# Working through a nanobody interface on S-adenosylmethionine decarboxylase

A tryptophan on one strand of S-adenosylmethionine decarboxylase is the landmark of this site, offering both a broad ring and a hydrogen-bond donor. Nearby lie a helix and the short loop that follows it. The binder is a 120-residue nanobody, numbered sequentially rather than by an antibody scheme.

Target: MIYHKHLLVNAKVNNPINTEESGIEFLKNLVNQINMKIIKGPFASYVDAPGNRGLTAIVMIETSHIAFHIWDELDPALIQFDLYTCGQLDLDAVLKTFGSQFDIKEIDWVLFDRESGFVVEAQSS

Starting nanobody: DVQLVESGGGLVQPGGSLRLSCAASGDIFGILWMGWYRQAPGKQRELVATIVGDDIIRYADSVKGRFTISRDNAKNTVYLQMNSLRPEDTAVYYCNAYIRPRDGLYRLYWGQGTLVTVSS

Co-folded model of the target and the binder:
């Protein structure tokens, strides 16, 4: 069975990731927790430009990709996270990985089925 | 409706112990994580401890070795065993949890807090 899952997460956190090494480790851990396999990366880059400081990290997995951006000039910091997969997605494992990594002040998400457009399959309240 | 209710706060002498409880009530499908925070007068709320799932535990440095978080899934309850208490542990302690109600989606819930006072 081929799936067409696209998970978007926005989170506001007090302890953002701000090093490339920690961003890479977060993605490696996440991919392991959701039982997926890395094909390329992870790759991470920290942009140190006033007004636009933050970490970008991305990984290619067997079933598509994961990426995130953290804007650490905001207080709390803003995380914008993408996961696209054609495999099964363990949403609870993704949410648990966020809960174990971050001191979360707010978290919102939406899960789309992308086969026939942008169909909301589930979302946070 | 889902609610979190803390209990177990009180007055204790330095070096003493307290056990806090936080029970989630209502029609609950599941709980992904639970945690304890504290807020002293005039200070920001800070993380004390979290438990994700059954066994991924994190402590603030200031409480490591003195506090223990644990969880009873049958009762939807998290505990904080606080040993070797110090005056600087005086605060209102809040629990939170990321809970899916049976007829809803996951949300972050907070309790109303329980006061812990550590003084001679």

All structures and outcomes here are computed, and none has been confirmed by experiment. Each round makes one replacement in the baseline, the best design so far.

## The CDR3 edge and the contacts along the helix

Should L to W at position 108 be adopted, the target is predicted to be held far more weakly. This CDR3 leucine only grazes target I104 and K105, yet with tryptophan the nanobody cannot be placed reliably. The bigger ring may not fit at this edge, so leucine stays.

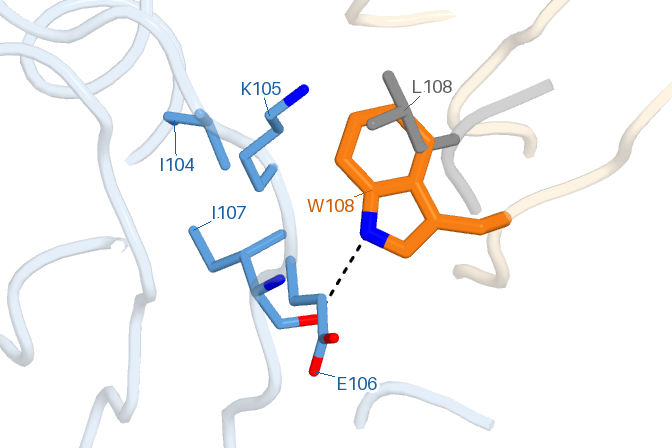
L to W at position 108 beside target I104, K105, E106 and I107, with the old side chain gray, the new one orange and target residues blue. Throughout, dashed lines are the polar contacts of just the one model drawn; the discussion ignores those that don't recur across predictions.

The modelled interface after L to K at position 32 is plausibly far less stable. In CDR1, L32 rests against target D92, L95 and K96, while the lysine variant has no dependable binding arrangement. Lysine could in principle pair with target D92, but burying a charge near target L95 and K96 probably costs more. The baseline stands.

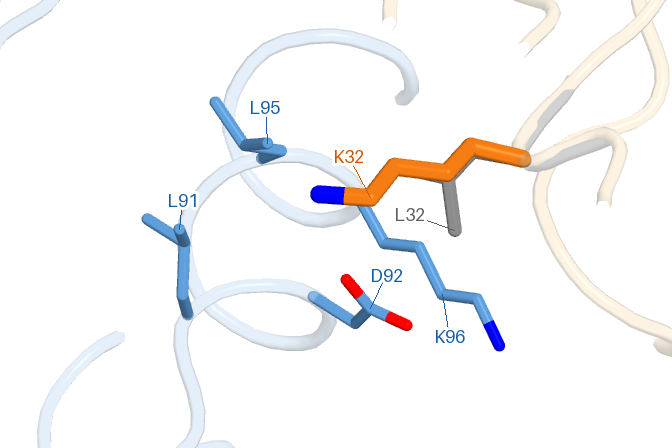
L to K at position 32, overlaid on the baseline pose, with target L91, D92, L95 and K96.

On this prediction, V to I at position 52 would make binding much weaker. The CDR2 valine nestles against target K96, G99 and S100, and isoleucine leaves the docking uncertain. Both are branched hydrophobes, so there may simply be no room for an extra carbon. Valine is retained.

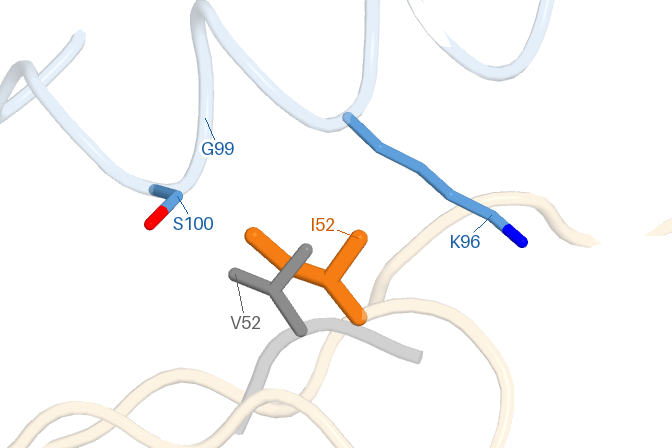
V to I at position 52, with target K96, G99 and S100.

With L to R at position 32, predicted engagement of the target wanes sharply. Leucine's fit against target D92, L95 and K96 gives way to a complex too uncertain to interpret, and the replacement is dropped. As with lysine, a long cation seems a poor match for the nonpolar parts of those side chains.

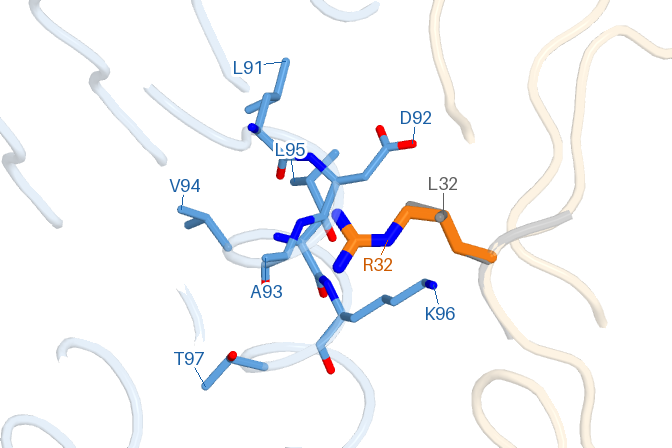
L to R at position 32, overlaid on the baseline pose, with target residues L91 through T97.

## CDR3 away from the contact surface

Were the binder to take on R to K at position 100, the expected result would be an improvement in binding. Neither residue at this CDR3 position touches the target consistently, and both are positive, so the contacts do not explain the gain. K100 joins the baseline.

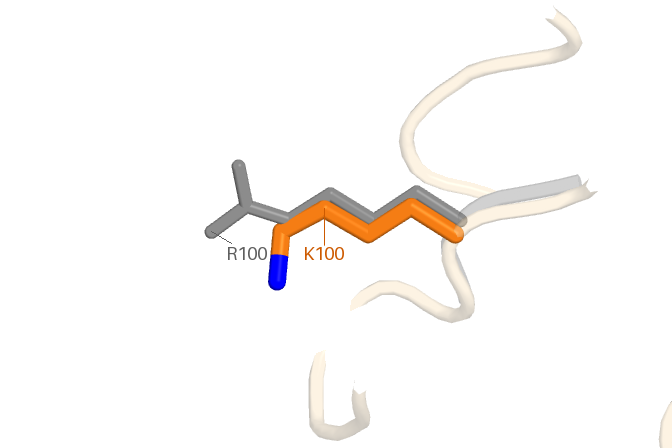
R to K at position 100, with no target residue near enough to show.

## CDR1 and CDR2 at the end of the helix

Following W to R at position 33, the modelled complex is far less stable. W33 in CDR1 lies against target G99 and I104, whereas the arginine variant finds no convincing placement. Glycine has no side chain, which lets a flat ring approach the helix closely, and a flexible, charged arginine probably covers that patch poorly. Tryptophan remains.

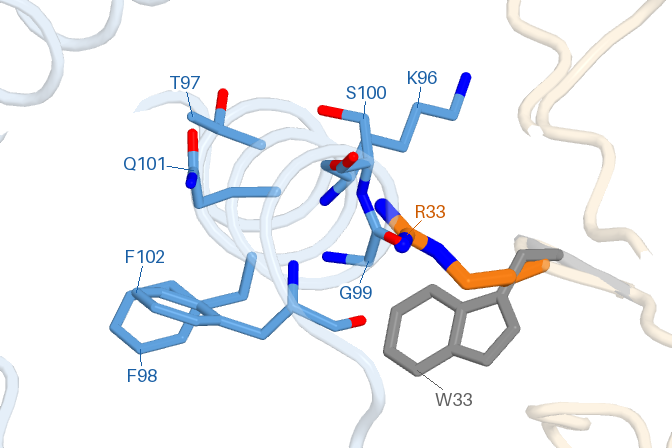
W to R at position 33, overlaid on the baseline pose, with target residues K96 through F102.

Should I to L at position 56 be adopted, the target is expected to be held about equally tightly. This CDR2 isoleucine just brushes target S100, and leucine makes no lasting contact. Such a marginal touch appears to matter little, and the baseline keeps isoleucine.

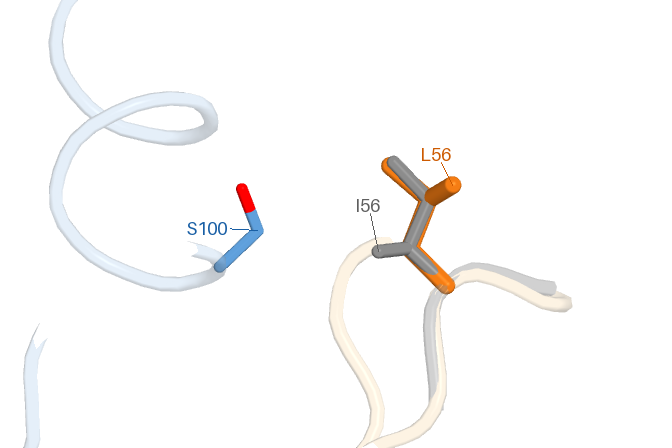
I to L at position 56, with target S100.

The computed interface after V to Y at position 52 is plausibly much less stable. Valine's seat on target K96, G99 and S100 is not replaced by any trustworthy arrangement. This fits the tight space suggested by isoleucine, since tyrosine is larger still. The baseline is unchanged.

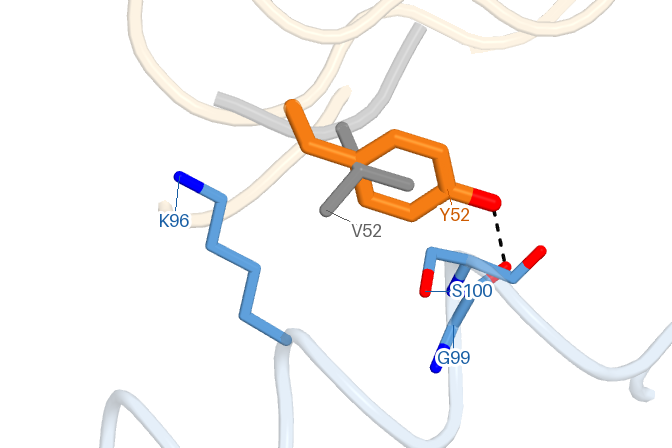
V to Y at position 52, with target K96, G99 and S100.

On this prediction, W to D at position 33 would make binding far weaker. Without the ring over target G99 and I104, the nanobody's position becomes unclear. Aspartate is short and strongly hydrated, which likely makes it a poor cover for this patch, and it is not kept.

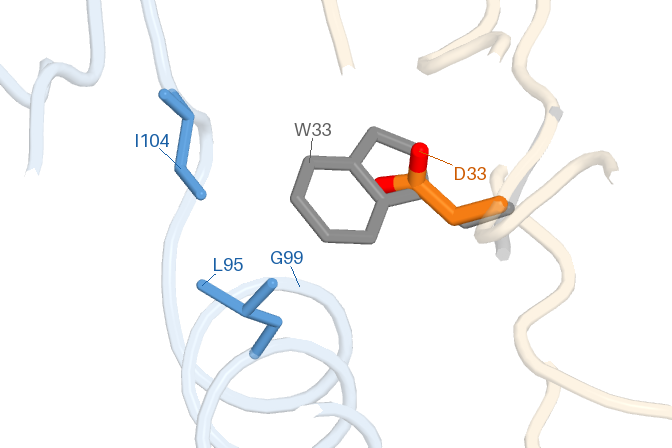
W to D at position 33, overlaid on the baseline pose, with target L95, G99 and I104.

## The CDR1 backbone and the CDR3 face

With G to S at position 30, predicted engagement of the target intensifies greatly. Neither residue at this CDR1 position makes a persistent target contact, but binder Y106 in CDR3 now leans on target L95. Serine allows fewer backbone conformations than glycine and may steady the loop, although the contacts do not establish that. S30 is carried forward alongside K100.

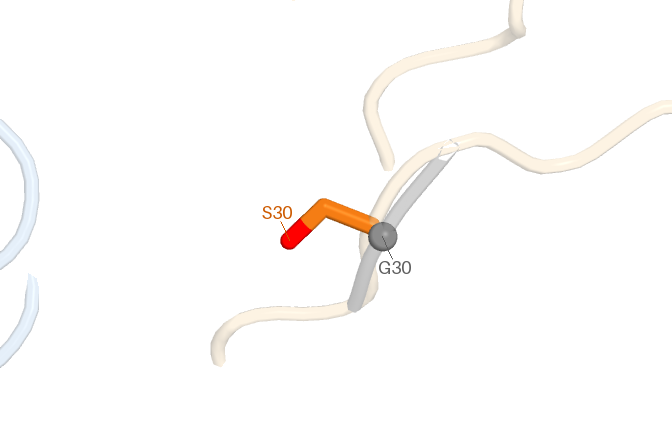
G to S at position 30, with no target residue near enough to show.

Were the binder to take on Y to F at position 106, the predicted result would be essentially no change in binding. Either ring sits against target L95 and W109, and both variants form a backbone-to-backbone hydrogen bond with target S125. Phenylalanine loses the hydrogen bond to target D92, which suggests that the hydroxyl adds little here. Tyrosine stays in the baseline.

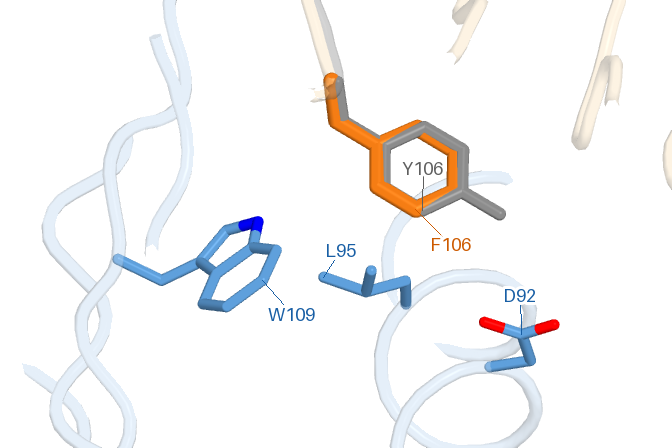
Y to F at position 106, with target D92, L95 and W109.

## Around target G99

Following V to P at position 52, the computed complex is much less stable. Proline still meets target S100 but gives up valine's contacts with target K96 and G99, and a new contact between binder W33 and target L95 does not compensate. Proline also lacks a backbone NH and may distort CDR2. Valine is kept, apparently for its shape as well as its size.

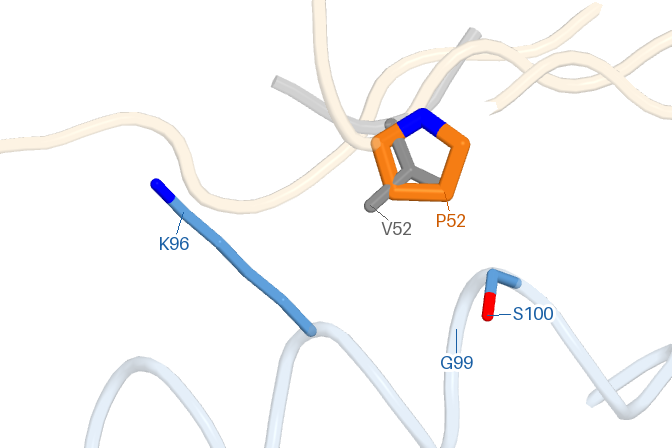
V to P at position 52, with target K96, G99 and S100.

Should W to Q at position 33 be adopted, the predicted hold on the target will be far weaker. Where tryptophan covers target G99 and I104, glutamine only skims those residues and target F102 and D103. The nanobody shifts, pulling its L32 off target D92 and its V52 off target K96 and G99.

Glutamine is neutral, so charge alone cannot explain the losses at this position. The broad ring probably seats its neighbours as well as itself, and it stays.

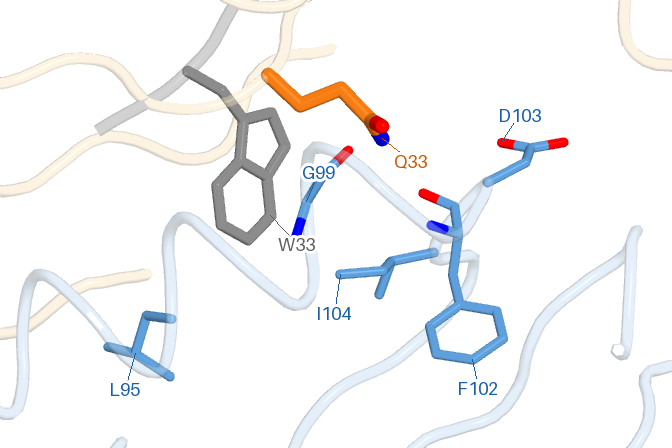
W to Q at position 33, with target L95, G99, F102, D103 and I104.

## CDR3 and the target strands

The modelled interface after Y to L at position 98 is plausibly about as stable as before. This CDR3 tyrosine touches target I107 and hydrogen-bonds to target W109, while leucine rests on target L95 instead.

Elsewhere, binder Y37 trades its hydrogen bond with target D103 for one with the backbone of target I104. Binder W33 gains contact with target L95, and binder Q44 hydrogen-bonds to target D75. Against that, binder R58 loses its bond to the backbone of target Q101, and binder L105 leaves target S124. Gains and losses seem to cancel, and the baseline keeps tyrosine.

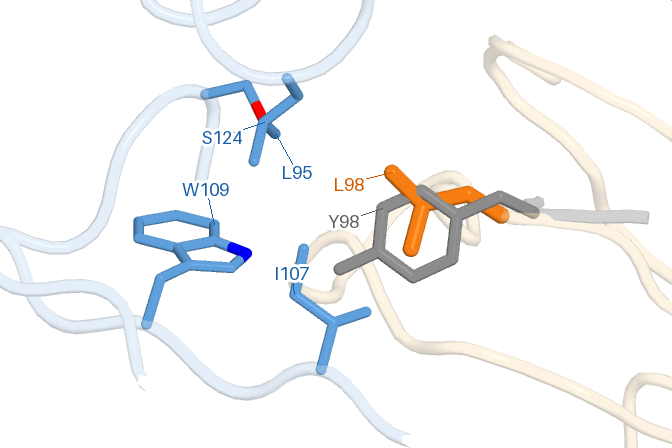
Y to L at position 98, with target L95, I107, W109 and S124.

On this prediction, P to L at position 101 would make binding stronger. Neither side chain holds a steady contact with the target, but other contacts rearrange. Binder Y106 now presses on target D92, and its backbone hydrogen bond moves from target S125 to S124. Binder W33 adds contact with target K96, while binder L105 and R107 release target S124 and S125, respectively. Removing proline's constraint may let CDR3 settle more comfortably. L101 enters the baseline.

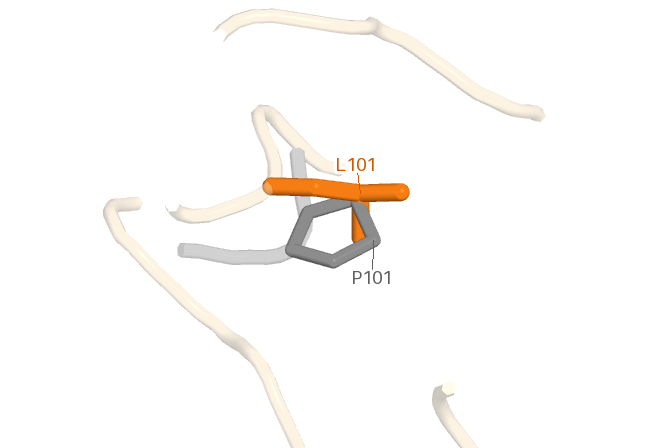
P to L at position 101, with no target residue near enough to show.

## The whole interface

The best design combines G to S at position 30, R to K at position 100 and P to L at position 101. It is predicted to bind far better than the starting nanobody, with a confidently modelled interface.

Final nanobody: DVQLVESGGGLVQPGGSLRLSCAASGDIFSILWMGWYRQAPGKQRELVATIVGDDIIRYADSVKGRFTISRDNAKNTVYLQMNSLRPEDTAVYYCNAYIKLRDGLYRLYWGQGTLVTVSS

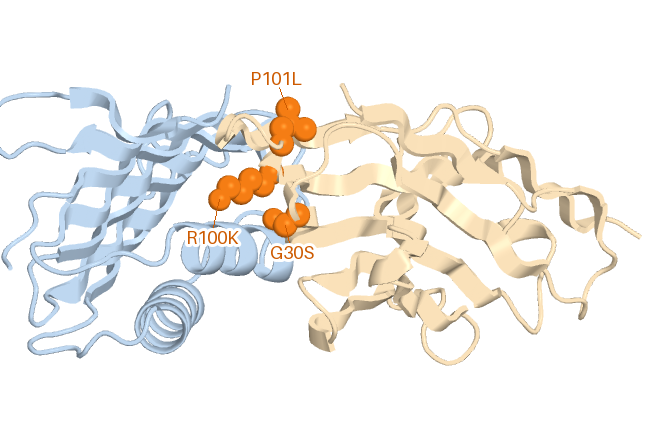
The final complex, with the target pale blue, the binder pale orange and the side chains that differ from the start as orange spheres.

Along the target helix, the predictions favor a closely fitted nonpolar surface: leucine at binder position 32 against target D92, L95 and K96, tryptophan at 33 over target K96, G99 and I104, and valine at 52 against target K96, G99 and S100.

Near target W109 they allow more latitude. Binder position 106 accepts either tyrosine or phenylalanine, and position 98 accepts tyrosine or leucine. In the binder framework, Y37 and L47 meet target D103, while R58 in CDR2 hydrogen-bonds to the backbone of target Q101, though no round tests these positions.

The predictions argue against long cations at binder position 32, charged or polar substitutes for the ring at 33, larger side chains or proline at 52, and tryptophan at 108. They favor preserving the helix contacts and tuning loop residues that make no steady contact themselves, as with binder S30, K100 and L101.